The starting design was a helical minibinder of 76 residues, modelled against a DUF3828 domain-containing protein from Aquibium. Every structure and binding outcome here came from computation rather than experiment.

Target sequence: MKFVLAASLLFASAFAAQAGPAADAVAAFYKNPDVAFDADQRDRFVDPARALLDANDRLWEEQQEACIGFSFVIDGQDWDEDEIASTLELSESVQGDGAIVMARFSNFGETRTLEWTLERSGRAWRVADVMSLQGDWRLSELTCGG

Starting binder sequence: MTEKEEKIKEILLDYIAQAAEPGGPVPNNIVLAKLEKDVEASGNPELLELLKEADRLFKQRVKERIRRRKEEEEEQ

Predicted complex (target, then binder):
Amino acid sequence: MKFVLAASLLFASAFAAQAGPAADAVAAFYKNPDVAFDADQRDRFVDPARALLDANDRLWEEQQEACIGFSFVIDGQDWDEDEIASTLELSESVQGDGAIVMARFSNFGETRTLEWTLERSGRAWRVADVMSLQGDWRLSELTCGG
Amino acid sequence: MTEKEEKIKEILLDYIAQAAEPGGPVPNNIVLAKLEKDVEASGNPELLELLKEADRLFKQRVKERIRRRKEEEEEQ
Repeated sequence: MKFVLAASLLFASAFAAQAGPAADAVAAFYKNPDVAFDADQRDRFVDPARALLDANDRLWEEQQEACIGFSFVIDGQDWDEDEIASTLELSESVQGDGAIVMARFSNFGETRTLEWTLERSGRAWRVADVMSLQGDWRLSELTCGG
Repeated sequence: MTEKEEKIKEILLDYIAQAAEPGGPVPNNIVLAKLEKDVEASGNPELLELLKEADRLFKQRVKERIRRRKEEEEEQ
């Protein structure tokens, strides 16, 4: 009978930095920023952000105008997809059913830092608000006339 | 053409004029996304052709902006 010594190997689990579930919900917008304005994807949002986006849709439907005049995902009118993808950093801070996700990226050489406020609703993290450090705006503070 | 379709045509023509102006502002991409949804739902071939032109010009403006930034980096 052969005696086999089992060598215990400590597998250092070197996680590549894994974004948590709230950060994953934000990351999806940086893969396709236009999703933020798709009414079929509106369940990704809760109030107050959801209410603003719904009001923006109603303004367009009724008057062909928009009260959100830029992409709040990238804090701008247009983006360099490769630059954003290569520079994006997300950090998640969770407390109970609330989360803050900080998104930092560069677009056309300009650094942006956005604060995404999320709430857990059932099994999903949904966006309640977004604020830009450099743009000095917050979605919940925008108004959609009338 | 309906009243809504006439308004959409005016917006598309204005968008195209803004996007075609060299050195002019980048047009609002939120407007373009909204137009795409309505024009596709309408099925109006004239509006579909205007949408294609608006989209082409927007993409051209983004490429130009990327090119200019690369040139600025090379001139340091």

The binder's first helix rested against target Gln64. Its second helix lay across target Phe37, Phe70 and Trp60, while the loop leading into that helix reached target Gln77 and Asp78. Its third helix met target Phe108 and the acidic residues Asp78, Asp80 and Glu83. Each swap was made in the working design, meaning the best sequence so far, and judged against it.

The first design changed binder Asn28 to Thr. This loop asparagine hydrogen-bonded to the backbone of target Gly69 and leaned on target Gln77. When it came to predicted binding, the swap left things about where they were. Threonine formed a hydrogen bond to Gln77 instead, so one polar contact probably stood in for another. The working design kept Asn28.

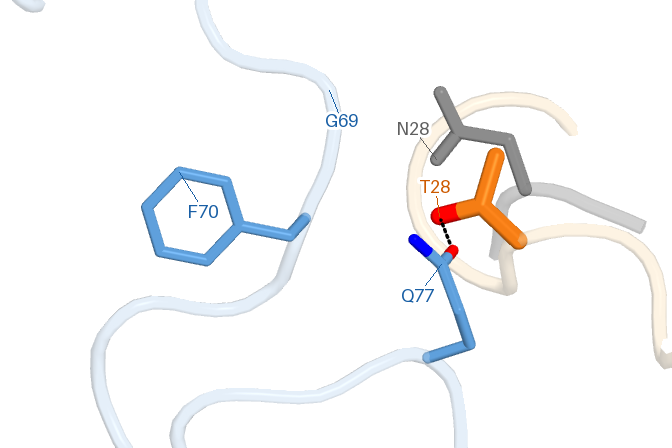
Binder Asn28 to Thr, with the old side chain in gray, the new one in orange, and target Gly69, Phe70 and Gln77 in blue. In every panel, a dashed line is a polar contact in that particular model; the text goes by what most predictions agree on, which may be fewer bonds.

In the same loop, binder Val26, which lay against target Asp78, was swapped to Asp. The sequence containing Asp26 was predicted to bind more loosely and was dropped. The new carboxylate sat close to that of Asp78, and binder Arg65 lost its packing against the same target residue. Repulsion between like charges was the likely cause.

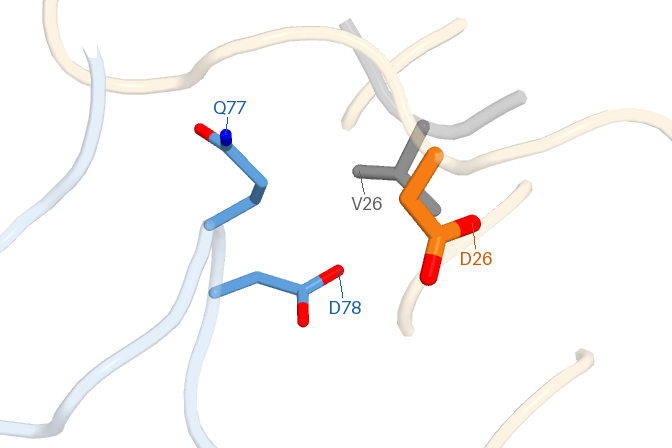
Binder Val26 to Asp, beside target Gln77 and Asp78.

The next design changed binder Asp38 to Tyr in the second helix. The aspartate hydrogen-bonded to target Trp60 and sat near the like charge of target Glu61. With this swap, predicted binding suffered. Tyrosine found no steady contact, and binder Val31 also lost touch with Trp60. Relieving the repulsion apparently did not repay these losses, so Asp38 stayed.

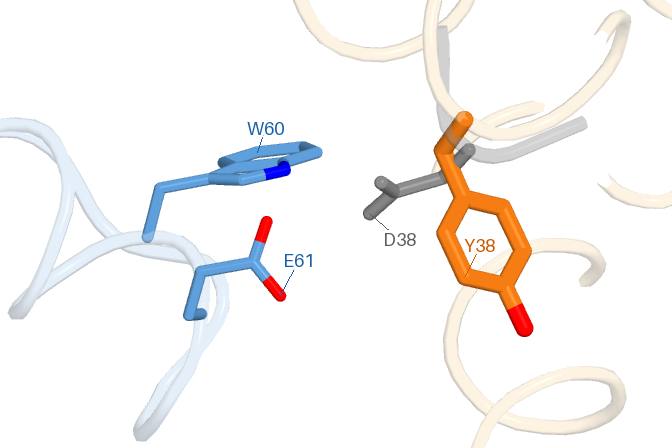
Binder Asp38 to Tyr, with target Trp60 and Glu61.

In the third helix, binder Arg65 was swapped to Glu. The arginine formed a salt bridge with target Asp78 and packed against both it and target Phe108. Here, modelled binding got far worse. The binder could no longer be placed on the target with confidence, so there were no new contacts to read. Plausibly, reversing the charge turned an attraction into a repulsion.

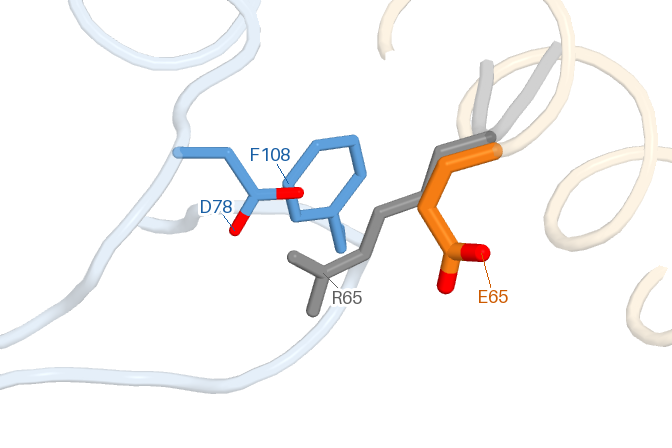
Binder Arg65 to Glu, with target Asp78 and Phe108.

Another design changed binder Arg65 to Ile, putting a branched hydrocarbon where arginine had met target Asp78 and Phe108. This sequence was predicted to bind far more loosely, and again no reliable placement emerged. Since a neutral residue fared badly too, the loss of arginine's positive charge and reach probably mattered in both designs. Arg65 was retained.

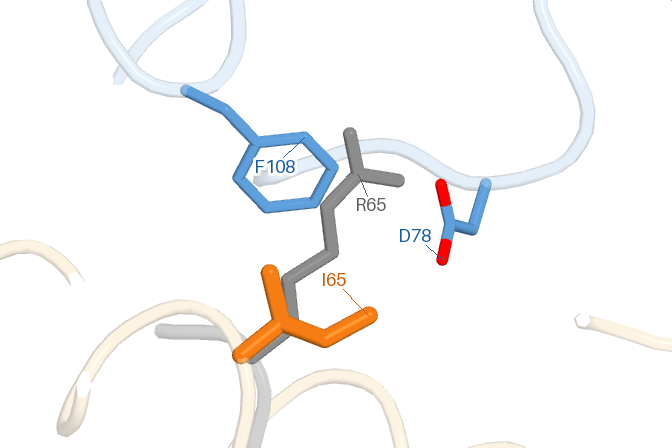
Binder Arg65 to Ile, with target Asp78 and Phe108.

Back in the second helix, binder Ile30, which touched target Phe37, Phe70 and Ser71, was swapped to Val. Predicted binding improved, and Val30 entered the working design. Valine kept the aromatic contacts and let go of Ser71. Binder Asn29 gained hydrogen bonds to target Gln77 and the Ser71 backbone, while binder Val26 replaced Asn28 in packing against Gln77. Removing a carbon may have let this region settle closer.

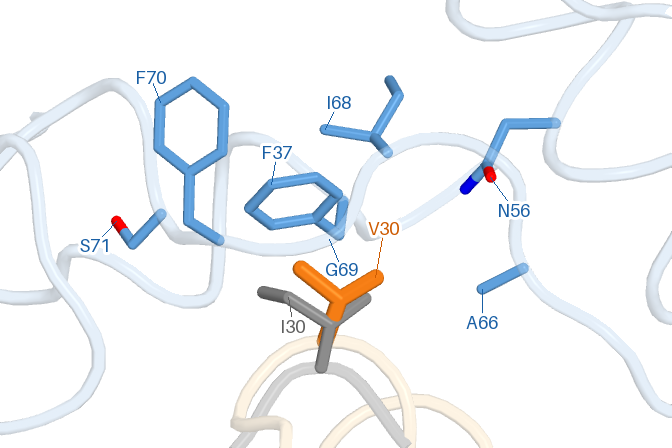
Binder Ile30 to Val, among target residues including Phe37, Ile68, Phe70 and Ser71.

Next came binder Lys34 to Arg. The lysine formed a salt bridge with target Asp57, hydrogen-bonded to the backbone of target Phe37 and lay on target Trp60, with target Arg42 nearby. When it came to arginine, computed binding got worse, and the swap was set aside. The salt bridge and Trp60 contact survived, but the bond to Phe37 disappeared, as did binder Asn29's recently gained hydrogen bonds. The larger head group may have unsettled the helix's fit.

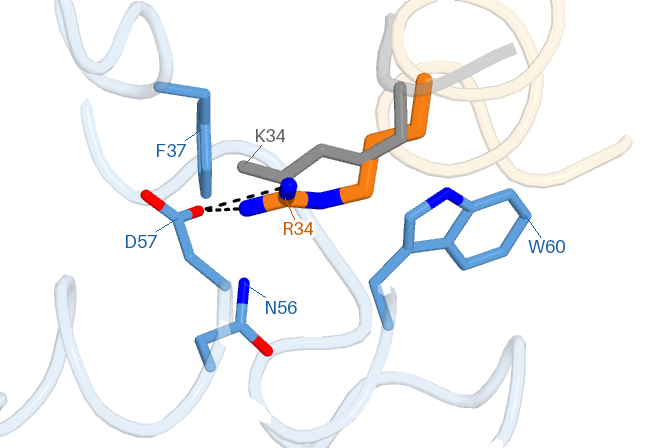
Binder Lys34 to Arg, with target Phe37, Asn56, Asp57 and Trp60.

Swapping binder Lys34 to Ala removed the amine that paired with target Asp57 and most of the chain that lay along target Trp60. The alanine sequence was expected to bind more loosely and was not kept. Alanine still touched Trp60, but binder Lys37 lost its salt bridges to target Asp38 and Asp40. A methyl group probably offered too little surface to offset the missing polar contacts.

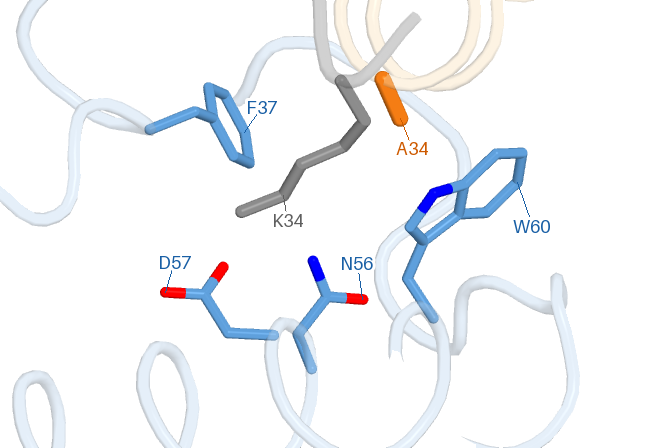
Binder Lys34 to Ala, with target Phe37, Asn56, Asp57 and Trp60.

Binder Lys34 was then swapped to Met, an uncharged chain of similar length, at the same spot beside target Asp57 and Trp60. Predicted binding improved, and Met34 joined Val30 in the working design. Methionine gave up the salt bridge and hydrogen bond and simply rested on Trp60. A long, flexible, nonpolar chain likely suited the indole ring, without the cost of holding a charge near target Arg42.

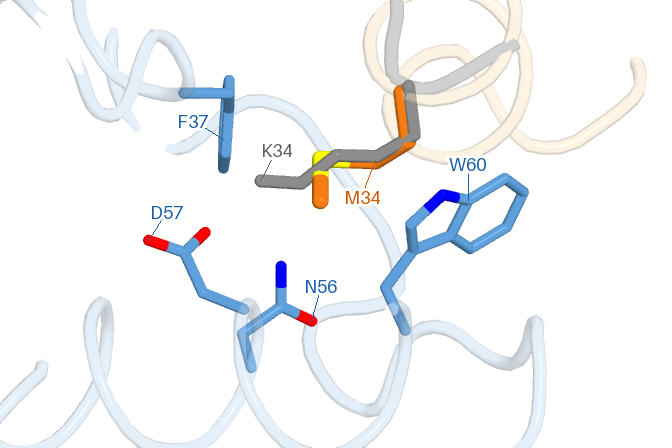
Binder Lys34 to Met, with target Phe37, Asn56, Asp57 and Trp60.

The neighbouring binder Ala33, which only grazed target Asp34 and Phe37, was swapped to Lys. Modelled binding stayed about where it was, and the working design kept alanine. The lysine made a salt bridge to target Asp34, but binder Lys37 lost its bridges to target Asp38 and Asp40. The gain in one place seemed to cancel the loss in another.

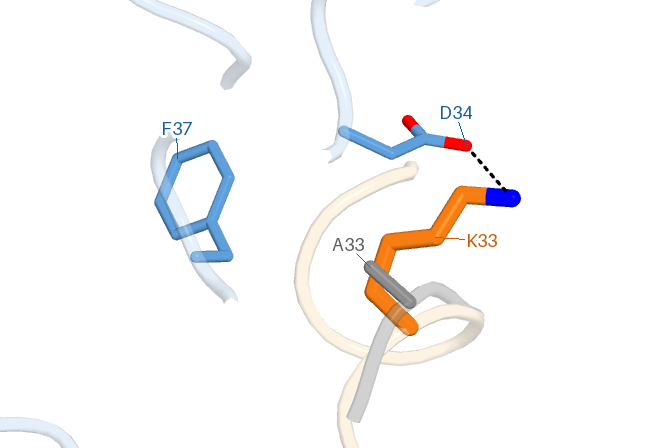
Binder Ala33 to Lys, beside target Asp34 and Phe37.

In the third helix, binder Arg69 was swapped to Met. The arginine paired with target Glu83, lay against target Phe108 and hydrogen-bonded to that residue's backbone. The sequence containing Met69 was predicted to bind about as tightly and was not adopted. Methionine kept only the packing on Phe108, while binder Phe58 gained contact with target Trp79. Arginine's polar contacts here apparently contributed little overall.

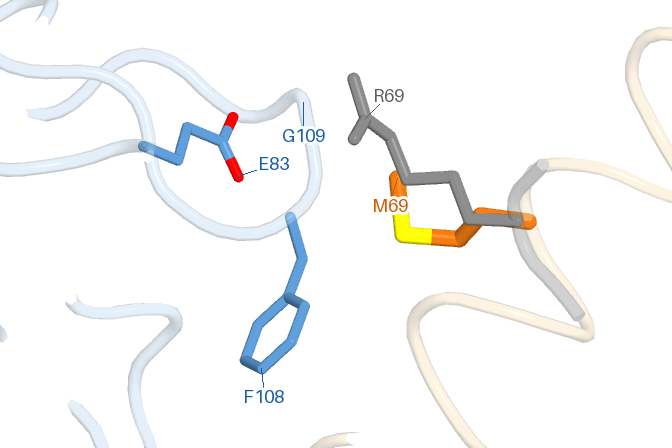
Binder Arg69 to Met, with target Glu83, Phe108 and Gly109.

The next design changed binder Met34, resting on target Trp60, to Gln. On this swap, computed binding suffered, so methionine remained. Glutamine still reached Trp60, though binder Lys37 lost its salt bridge to target Asp40. Because glutamine and methionine are close in size, the comparison suggested that nonpolar character mattered here as well as length.

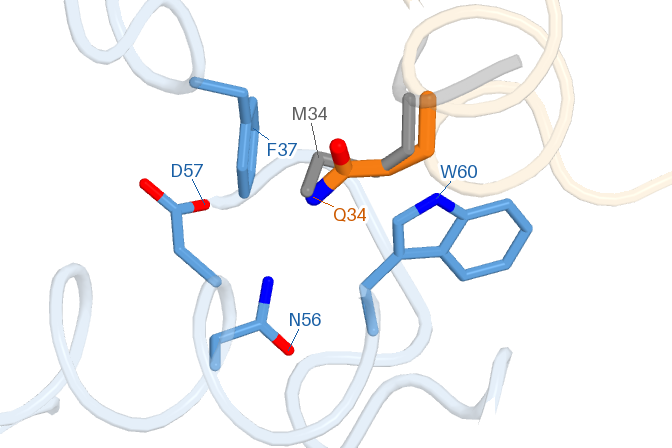
Binder Met34 to Gln, with target Phe37, Asn56, Asp57 and Trp60.

Binder Leu35, which also pressed against target Trp60, was swapped to Lys. Predicted binding got far worse, and the swap was discarded. Lysine still touched the ring, but contacts shifted elsewhere: binder Ile11 left target Gln64, and binder Val26 left target Gln77. Putting a charge into a nonpolar contact was probably costly and may have changed how the helices sat.

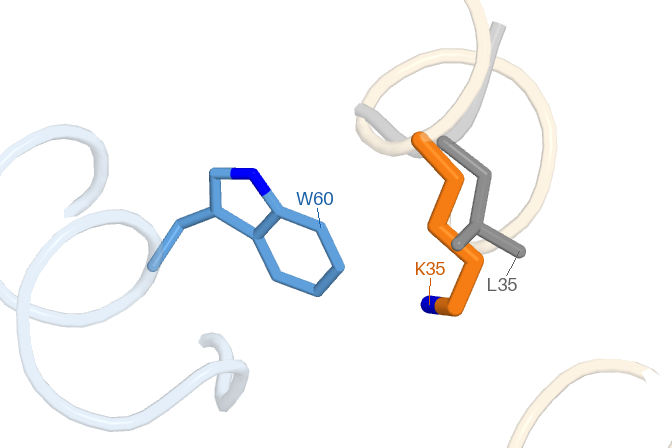
Binder Leu35 to Lys, against target Trp60.

Swapping binder Arg69 to Lys kept the charge of the residue that had engaged target Glu83 and Phe108. This sequence bound with about unchanged tightness in the prediction, and Arg69 stayed. Lysine merely brushed target Phe108 and Gly109 and made no salt bridge. Together with the methionine result, this suggested a tolerant position.

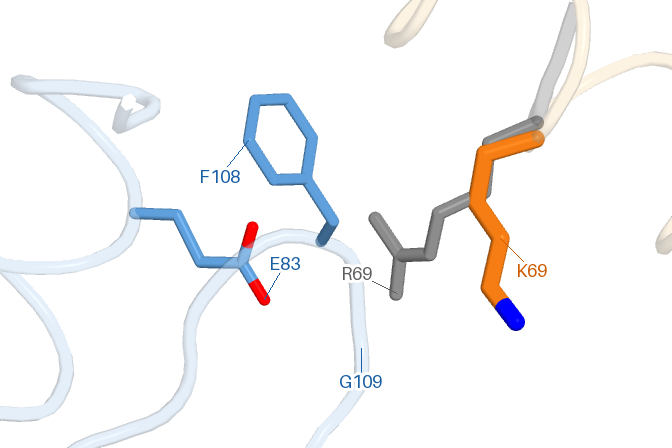
Binder Arg69 to Lys, with target Glu83, Phe108 and Gly109.

At the start of the second helix, binder Asn29 was swapped to Asp. The asparagine lay against target Gln77 and Trp79, and its backbone hydrogen-bonded to Gln77. Modelled binding suffered, and the swap was dropped. Aspartate still had a backbone bond to Gln77 and touched Trp79, but it brought a negative charge near target Asp34. With shape nearly unchanged, repulsion was the likeliest explanation.

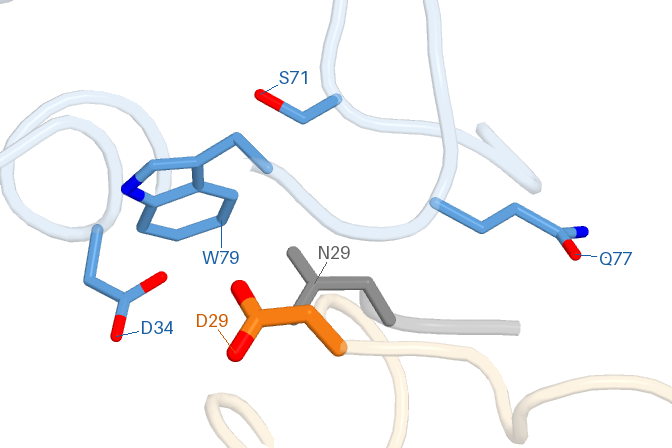
Binder Asn29 to Asp, with target Asp34, Ser71, Gln77 and Trp79.

Binder Ile66, which sat against target Asp80 and Phe108 from the third helix, was swapped to Phe. When it came to this larger side chain, predicted binding got worse, so isoleucine stayed. The new ring hardly met either target residue. It probably could not adopt an angle that reproduced isoleucine's packing, even with an aromatic partner nearby.

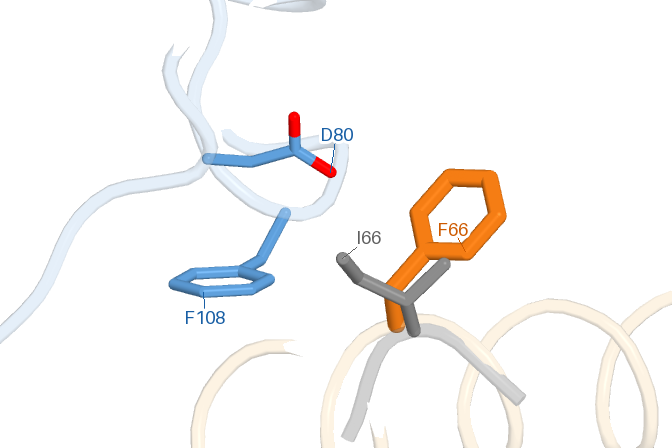
Binder Ile66 to Phe, beside target Asp80 and Phe108.

Another design changed binder Leu35 to Phe, keeping the contact with target Trp60 nonpolar. The sequence containing Phe35 was predicted to bind far more loosely and was rejected. The ring touched Trp60, but as with lysine, binder Ile11 lost target Gln64 and binder Val26 lost target Gln77. The position seemed to need leucine's size and shape as well as its hydrophobicity.

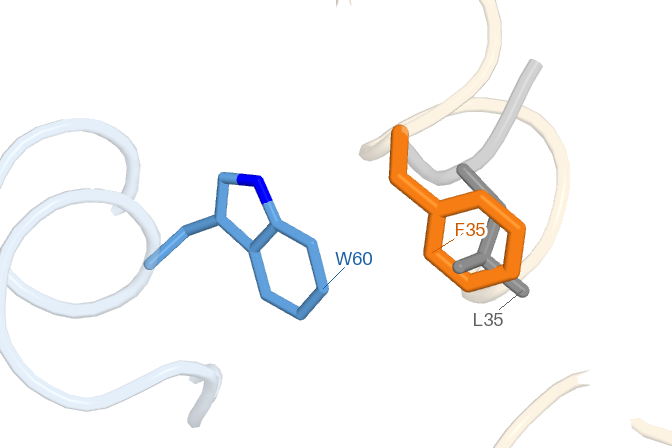
Binder Leu35 to Phe, against target Trp60.

Binder Asn29, still in contact with target Gln77 and Trp79, was then swapped to His. Predicted binding improved, and His29 entered the working design. Histidine preserved those contacts and also packed against and hydrogen-bonded to target Asp34. Elsewhere, binder Ile11 reached target Trp60, binder Ala33 settled on target Phe37, and binder Asn28 bonded to the backbone of target Ile68. The ring likely offered a hydrogen-bond donor to the carboxylate that aspartate had repelled.

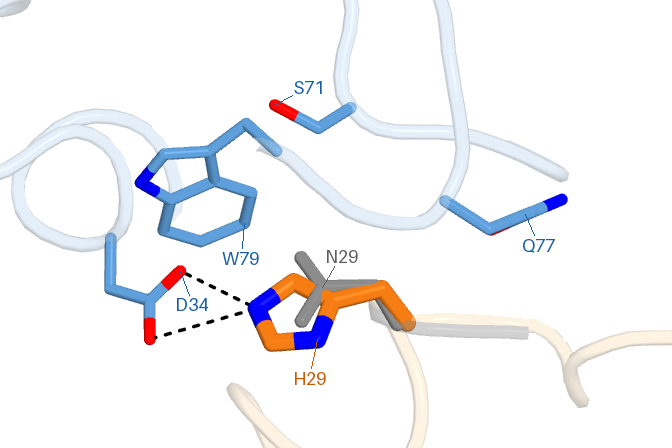
Binder Asn29 to His, with target Asp34, Ser71, Gln77 and Trp79.

That design was the best overall, carrying Ile30 to Val, Lys34 to Met and Asn29 to His, all in the binder's second helix. It was predicted to bind far better than the starting design, and its interface was modelled with confidence.

Final binder sequence: MTEKEEKIKEILLDYIAQAAEPGGPVPNHVVLAMLEKDVEASGNPELLELLKEADRLFKQRVKERIRRRKEEEEEQ

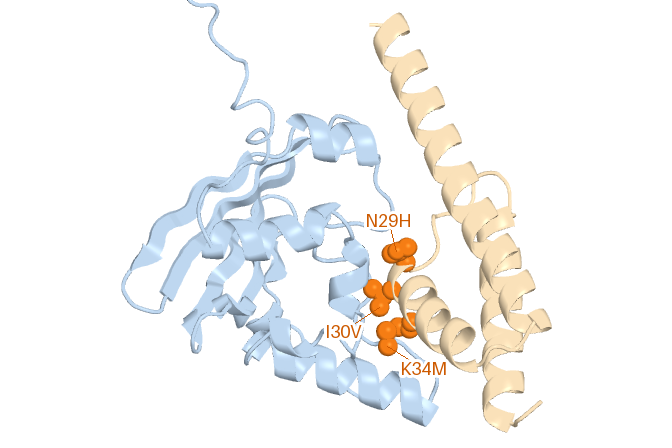
The whole final complex, with the target in pale blue, the binder in pale orange, and the changed binder side chains His29, Val30 and Met34 as orange spheres.

Against this target, the predictions favored well-fitted nonpolar side chains on the aromatic surface: a compact valine at binder position 30 against target Phe37 and Phe70, and methionine at 34 and leucine at 35 against target Trp60. Isoleucine at binder position 66 suited target Asp80 and Phe108. Around this packing they favored particular polar partners, above all binder Arg65 for target Asp78, along with binder His29 for target Asp34 and binder Asp38 for target Trp60. Binder positions 28, 33 and 69 tolerated the swaps tried.

The predictions disfavored negative charge at binder positions 26, 29 and 65, which faced target aspartates, and also a neutral isoleucine at 65. They likewise disfavored aromatic rings at binder positions 35, 38 and 66, lysine at 35, and a tiny, polar or charged side chain in place of methionine at 34.